Researcher: The target is a bacterial RAMA domain-containing protein: MISKRQRKKIARQMPPVGTTLTAGHKGQPHTAVIVEAKDRPAGRAVKYGDEVFASLSGAAKAVTGHSTNGWVFWHPAEDSEQ

The starting minibinder is: SDLDFDDLISLEPESPNTFIATFKNGTIVIFRLHKNPKTGKPILTYQINGEEIVELPEEQGEKMWEALKNAKTAKEKKDILEEIQG

Modelled complex:
């Protein structure tokens, strides 16, 4: 049994399906959307342009052309929840 | 961690419950399958080098373990590593 005091964390979850992601790069705005992907382990993927990526970072790399942390690069639009 | 899923060299089983991925920069990712002692259901974890152990949600972990066992092409293997990077 893994003790809670050991070095362990729970994997980050992609934002809910339908969430819009926005980012700026070289003065240009970019958008992507979290989509349902039942055939993937996470059940979600990132659609950017005409392509679907397995991760936020994969979509970010498509924008920047190099390894990019998608959790930092993309800014999820918050739902209009109070 | 600076994991670049395009730099994946190999993703291979090390034992019946362990896969190891290696990357060009020397990074190693270890996937381990555990059994939840209370429910008997599988729990998949991964560890990037000596960083903290990360546990996947139950359904995601079960599906990812199947993906690990069934991955044949470089693209399939990279997609798995891309997904854990997030």
């Amino acid at each position: 049994m893994i003790s809670k005091r050991q070095r362990k964390k729970i994997a980050r979850q992609m934002p809910p399906v339908g969430t819009t992601l926005t980012a700026g790069h070289k003065g240009q705005p970019h958008t992507a959307v979290i989509v349902e992907a039942k055939d993937r382990p996470a059940g979600r993927a990132v659609k950017y342009g005409d392509e679907v990526f397995a991760s936020l970072s994969g979509a970010a790399k498509a924008v920047t052309g190099h390894s990019t942390n998608g959790w930092v690069f993309w800014h999820p639009a918050e739902d209009s929840e109070q | 961690s600076d994991l670049d899923f395009d730099d994946l060299i190999s993703l291979e089983p090390e034992s019946p419950n362990t896969f190891i991925a290696t990357f060009k920069n020397g990074t190693i990712v270890i996937f381990r399958l555990h059994k939840n002692p209370k429910t008997g259901k599988p729990i998949l974890t991964y560890q990037i080098n000596g960083e903290e152990i990360v546990e996947l949600p139950e359904e995601q972990g079960e599906k990812m373990w199947e993906a690990l066992k069934n991955a044949k092409t470089a693209k399939e293997k990279k997609d798995i590593l891309e997904e854990i990077q997030g």

Modeller: All structures and binding changes here are predictions, not measurements.

Researcher: Does the T45→Q/E51→K variant enhance binding? The binder's strand residue T45 has no stable target contact, and its loop residue E51 only grazes target R7.

Modeller: Yes, it enhances predicted binding and becomes the working design. Q45 brushes target K8, K51 brushes target Q6, and binder E55 gains packing against K8. That packing may help, but neither mutation can be credited alone.

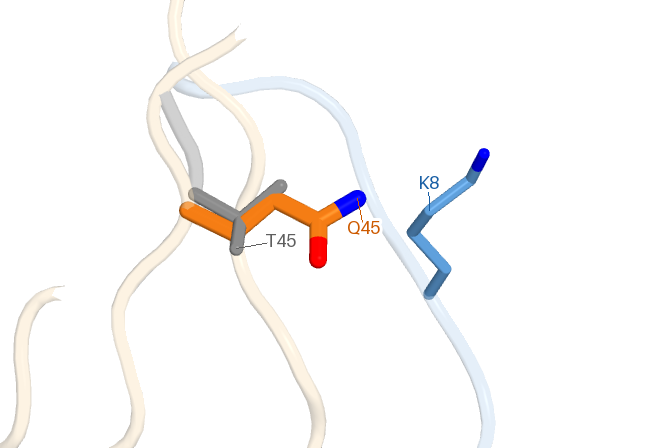
Binder T45→Q beside target K8, with the old side chain gray, the new one orange and target residues blue. Here and below, any dashes link polar atoms that lie close in one sampled model; only those that persist from model to model count as bonds in the text.

Researcher: What happens with E52→R/E83→L? Binder E52, in a loop, lies against target R7 and salt-bridges K9. E83, in the binder's second helix, rests on target P41 and A42 and hydrogen-bonds to the A42 backbone.

Modeller: Predicted binding gets much weaker, and no reliable bound arrangement emerges. Arginine probably repels the target's basic residues, while leucine's side chain cannot hydrogen-bond. Either could be responsible.

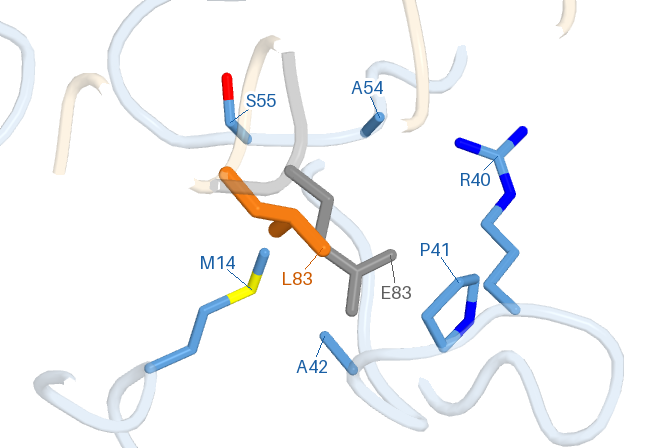
Binder E83→L with target R40, P41 and A42.

Researcher: After F5→Y, does the binder attach better? Its loop residue F5 rests against target G58.

Modeller: Yes, it is predicted to attach better, so Y5 is kept. Tyrosine meets G58 just as phenylalanine does, so the contacts don't explain the gain.

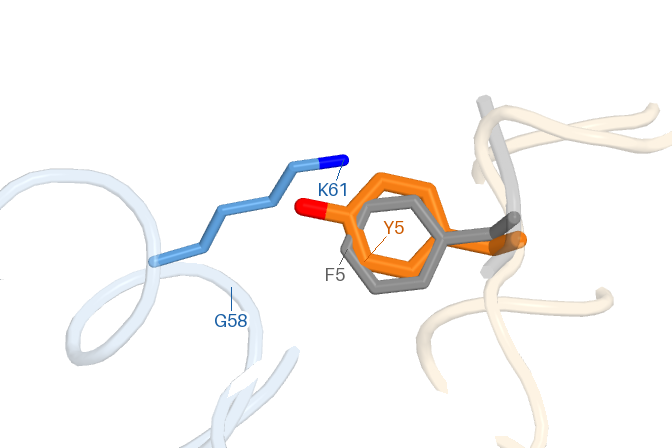
Binder F5→Y with target G58 and K61.

Researcher: True or false: E12→K/Q85→P would boost affinity. Binder E12, in the first strand, has no lasting target contact; Q85, in the second helix, leans on target S57.

Modeller: False; predicted affinity drops sharply, with no dependable model of the complex. Proline lacks a backbone amide hydrogen and may distort the helix end, though the charge reversal could also contribute.

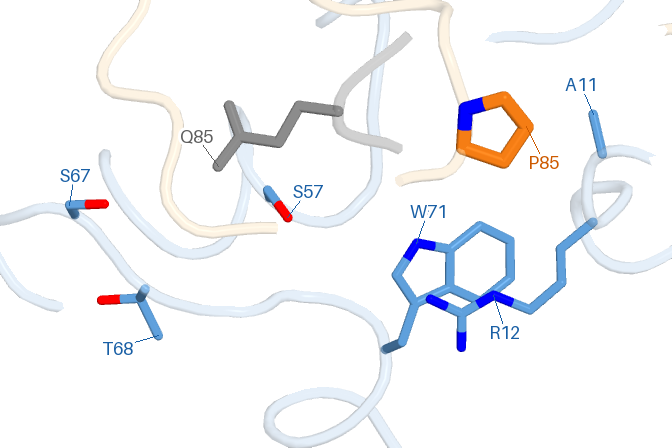
Binder Q85→P, overlaid on the earlier design's pose, with target S57, S67 and W71.

Researcher: Does E55→Y/Q60→W enhance binding? E55, in the binder's fifth strand, salt-bridges target K8, touches I10 and pairs its backbone with K9 and A11. Binder Q60, in the first helix, hydrogen-bonds to target Q13 and contacts P41 and A42.

Modeller: No, it reduces predicted binding. Y55 keeps the backbone pairing and lies against K8 without a salt bridge, while W60 covers target A11, P41 and A42. Binder D79 gains a salt bridge to target R40, but binder E52 and I53 lose contacts with target R7, and binder Y5 leaves target G58. A loosened strand pairing may outweigh the gains.

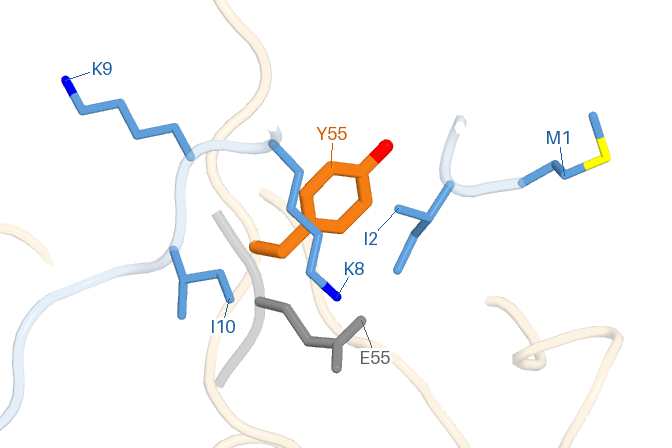
Binder E55→Y with target K8, K9 and I10.

Researcher: What happens if we go with D6→Q/E82→Y? Binder loop residue D6 salt-bridges target K61. E82, in the second helix, hydrogen-bonds to the target backbone at A54 and S55 and to the S55 side chain.

Modeller: Binding is expected to get far weaker, and the binder cannot be placed with confidence. Both mutations remove carboxylates that have polar partners, a plausible cause, but their effects can't be separated.

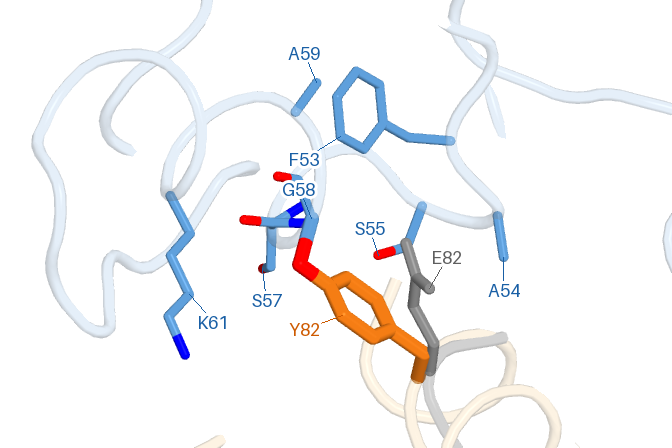
Binder E82→Y with target A54, S55 and G58.

Researcher: Could you say whether the binder attaches better after E83→K alone? This replaces the glutamate against target P41 and A42.

Modeller: No, it is predicted to attach far less well, with no convincing docked position. Lysine cannot accept a hydrogen bond from the A42 backbone, and nearby target R40 probably repels it. The earlier leucine-containing variant also fits a need for an acid here.

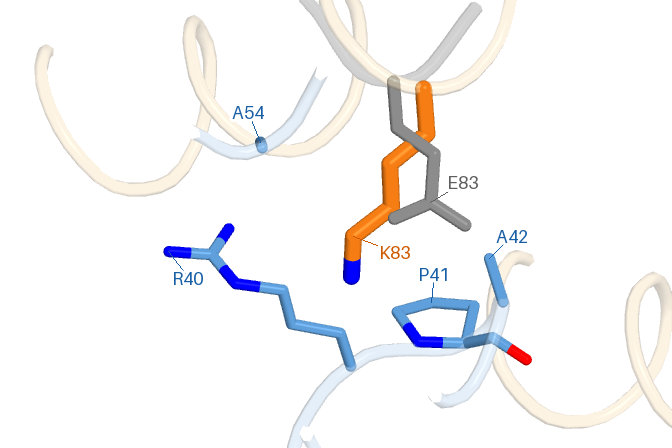
Binder E83→K, overlaid on the earlier design's pose, with target R40, P41 and A42.

Researcher: True or false: G86→L would raise affinity. The binder's terminal glycine uses its backbone to hydrogen-bond with target L56, S57 and W71.

Modeller: False; computed affinity falls steeply, and the bound geometry becomes uncertain. Glycine's small size and flexibility probably let the chain end settle where a bulky side chain cannot.

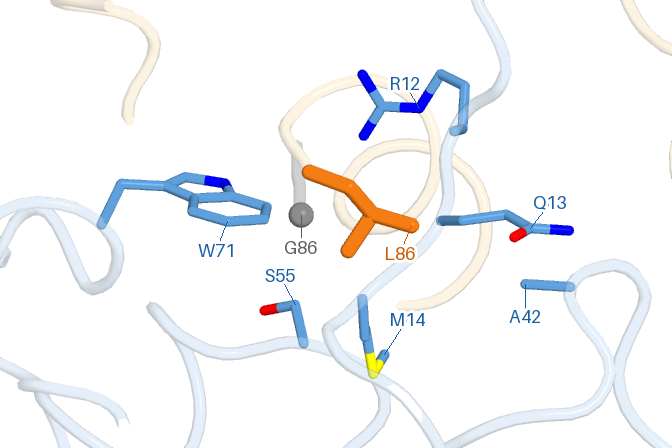
Binder G86→L with target M14, S55 and W71.

Researcher: Does T73→S/D79→E enhance binding? Binder loop residue T73 has no consistent target contact, and D79, in the second helix, only skims target R40 and A54.

Modeller: Yes, it enhances modelled binding, and both mutations join the working design. S73 makes no stable contact either, and E79 skims the same residues. Glutamate's longer reach might favor attraction to R40, but the contacts show no clear cause.

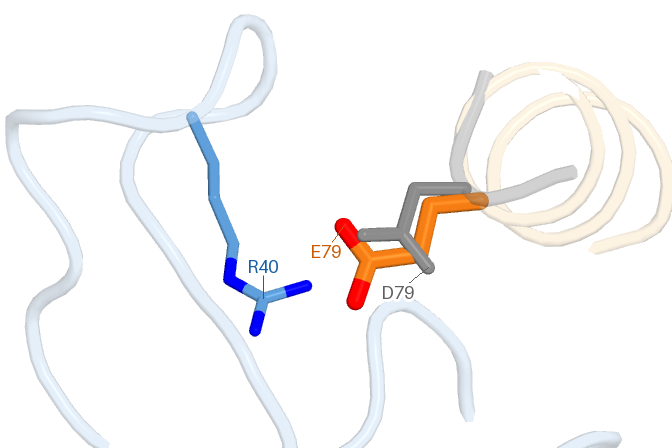
Binder D79→E with target R40.

Researcher: What happens with E14→Y/N25→K/E79→D? Binder E14, in the first strand, and N25, in a loop, lack steady target partners; E79 lightly touches target R40 and A54.

Modeller: Predicted binding gets weaker. Y14 and K25 find no partners, and D79 keeps the same faint contacts, leaving the decline unexplained.

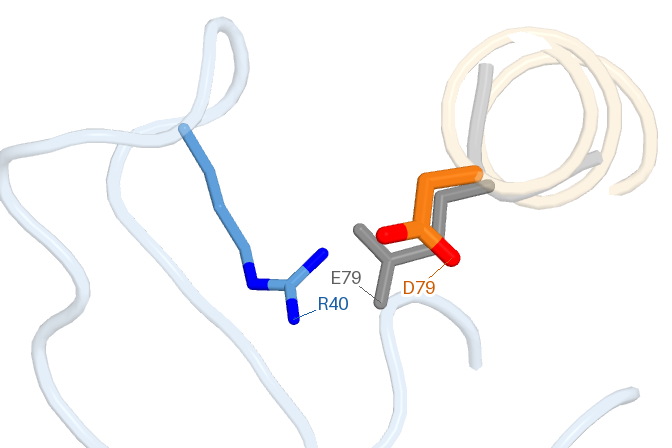
Binder E79→D with target R40.

Researcher: After V54→D/Q60→L, does the binder attach better? Its fifth-strand V54 nestles against target K9 and A11, and its Q60 against target P41 and A42.

Modeller: No, it is predicted to attach much less well, and no trustworthy complex forms. Aspartate favors strands less than valine and removes nonpolar packing, which may disrupt the pairing. Losing glutamine's polar group could matter too.

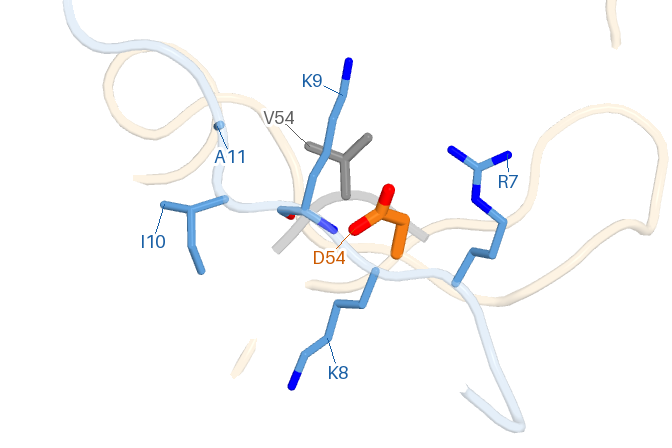
Binder V54→D, overlaid on the earlier design's pose, with target R7 through A11.

Researcher: True or false: E14→Y/E79→D, leaving N25 alone, would boost affinity. Of these binder residues, only E79 reaches the target, grazing R40 and A54.

Modeller: False; predicted affinity goes down, with essentially unchanged contacts. So the loss doesn't require N25→K.

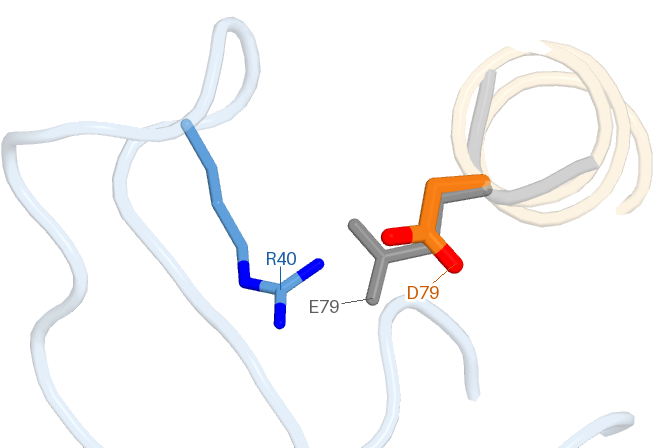
Binder E79→D beside target R40.

Researcher: Does E79→D by itself enhance binding, shortening that binder side chain near target R40 and A54?

Modeller: No, it reduces predicted binding, although D79 still grazes both. This isolates a preference for glutamate in the current working design, and suggests that D79→E contributes to the earlier gain.

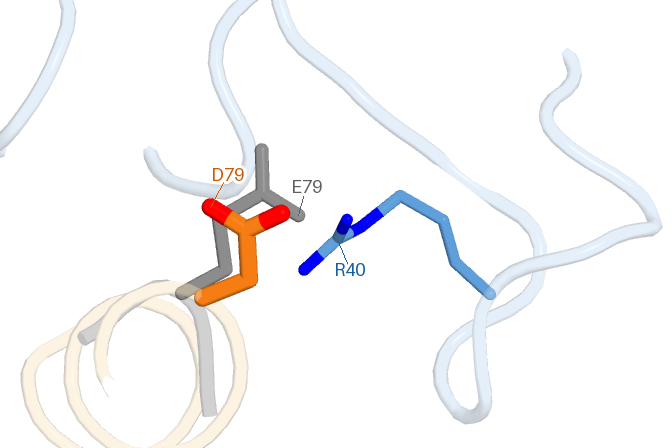
Binder E79→D shown with target R40.

Researcher: What happens with Y5→F/E79→D/Q85→L? Binder Y5 rests on target G58, E79 skims target R40 and A54, and Q85 leans on target S57.

Modeller: Predicted binding improves, and all three mutations are carried forward. F5 and L85 have no stable target contacts, but binder D79 and E83 both salt-bridge target R40, and binder G86 gains a hydrogen bond to target S57. Binder P57, Q60 and E82 lose contacts with target I10, P41 and A54, respectively. Since F5 and D79 each fare worse in earlier single comparisons, L85 may let the helix settle differently, though no variant tests it alone.

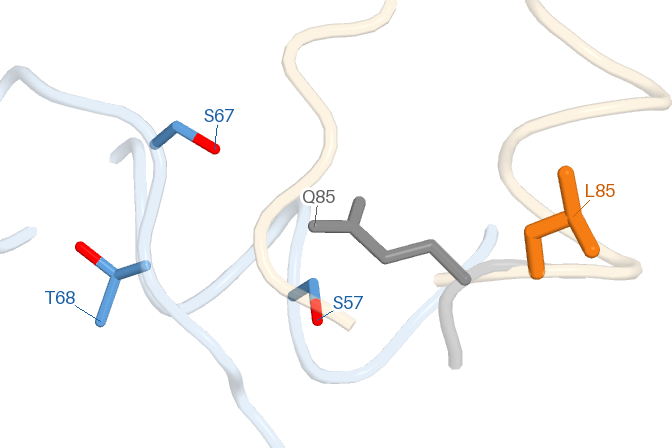
Binder Q85→L with target S57, S67 and T68.

Researcher: Does the binder attach better after S1→Q/D79→E? Its first residue brushes target R12, S57 and N69, and its D79 now salt-bridges target R40.

Modeller: No, it is expected to attach far less well. Q1 has no steady contact, E79 loses the bridge and only grazes target A54, and binder Q60 loses its hydrogen bond to target Q13. The better acid length at position 79 seems to depend on its surroundings, although S1→Q may share the blame.

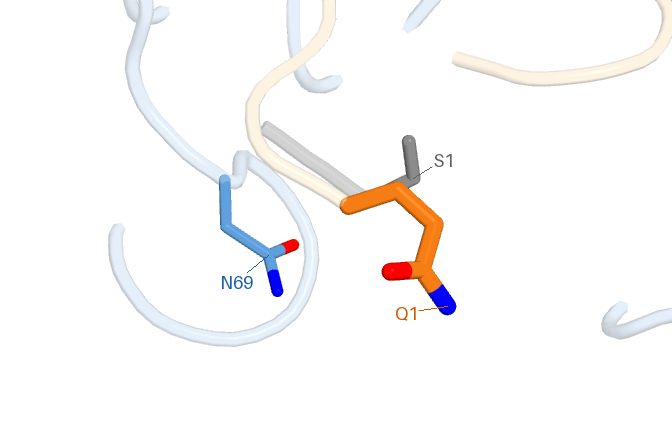
Binder S1→Q with target N69.

Researcher: True or false: E55→F/I80→L would boost affinity. Binder E55 salt-bridges target K8, contacts I10 and pairs with K9 and A11; I80, in the second helix, just reaches target P41.

Modeller: False; modelled affinity goes down a lot. L80 still grazes P41. F55 keeps its backbone bonds and touches K8, but the salt bridge disappears, as do binder I53's backbone bonds to target R7 and K9 and binder E52's packing against R7. As with tyrosine here, the pairing frays, suggesting that glutamate helps anchor it, though both variants carry another mutation.

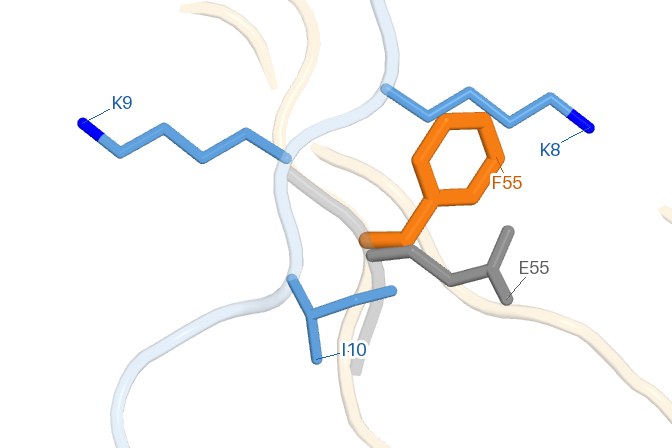
Binder E55→F with target K8, K9 and I10.

Researcher: Does D4→T/G86→F enhance binding? Binder loop residue D4 salt-bridges target K61, and the G86 backbone hydrogen-bonds to target S57 and W71.

Modeller: No, it greatly reduces predicted binding, leaving no credible placement. Phenylalanine probably crowds the chain end, consistent with G86→L, while threonine also removes a charge partner for K61.

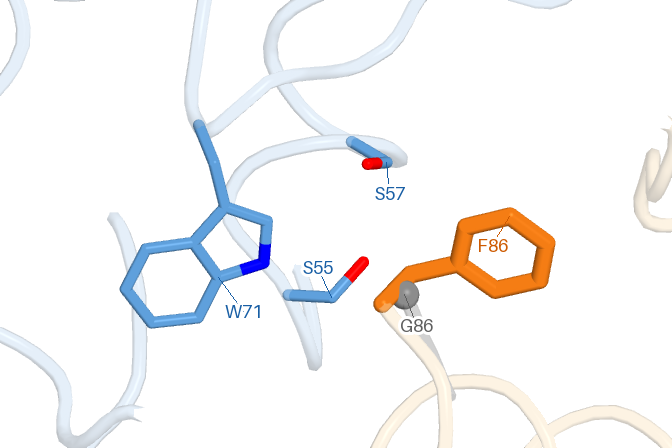
Binder G86→F, overlaid on the earlier design's pose, with target S55, S57 and W71.

Researcher: Which design is best overall?

Modeller: The working design after Y5→F/E79→D/Q85→L, which has a confidently modelled interface and far better predicted binding than the start. Positions 5 and 79 are back to their original residues, leaving T45→Q/E51→K/T73→S/Q85→L.

Its sequence is: SDLDFDDLISLEPESPNTFIATFKNGTIVIFRLHKNPKTGKPILQYQINGKEIVELPEEQGEKMWEALKNAKSAKEKKDILEEILG

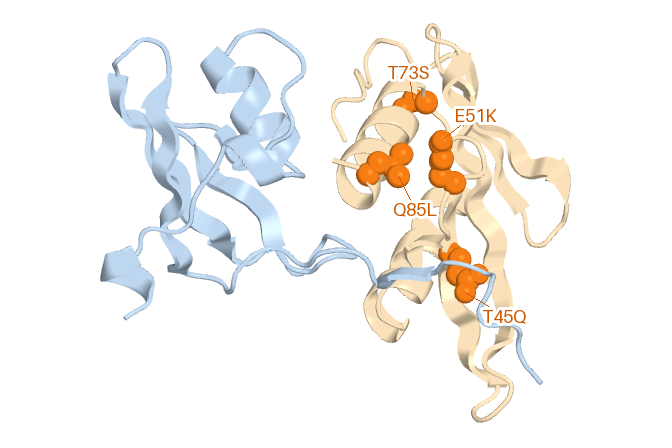
The whole final complex, with the target pale blue, the binder pale orange and side chains that differ from the start as orange spheres.

Researcher: What does this target want from a binder?

Modeller: The predictions favor acidic side chains facing its basic residues, together with backbone pairing. Binder I53 and E55 pair with the target stretch from R7 to A11, supported by nonpolar V54 and by E52 and E55 bridging to target K9 and K8. Binder D4 and D6 engage target K61.

In the binder's helices, Q60 offers a polar group to target Q13, K63 and M64 lie against target P41, and E82 hydrogen-bonds to target S55 and G58. Binder E83 holds the target's A42 backbone and shares R40 with binder D79. At position 79, aspartate is favored in the final setting and glutamate in an earlier one, so substitutions need judging in context. The chain does best ending in glycine, against target S57 and W71.

The predictions disfavor a positive charge at binder position 83 and bulk at 86. Paired mutations also argue, less directly, against aromatics at 55, aspartate at 54, proline at 85 and removing the other interface acids. The predicted gains come from changes at the edges of the interface that leave its salt bridges and strand pairing intact.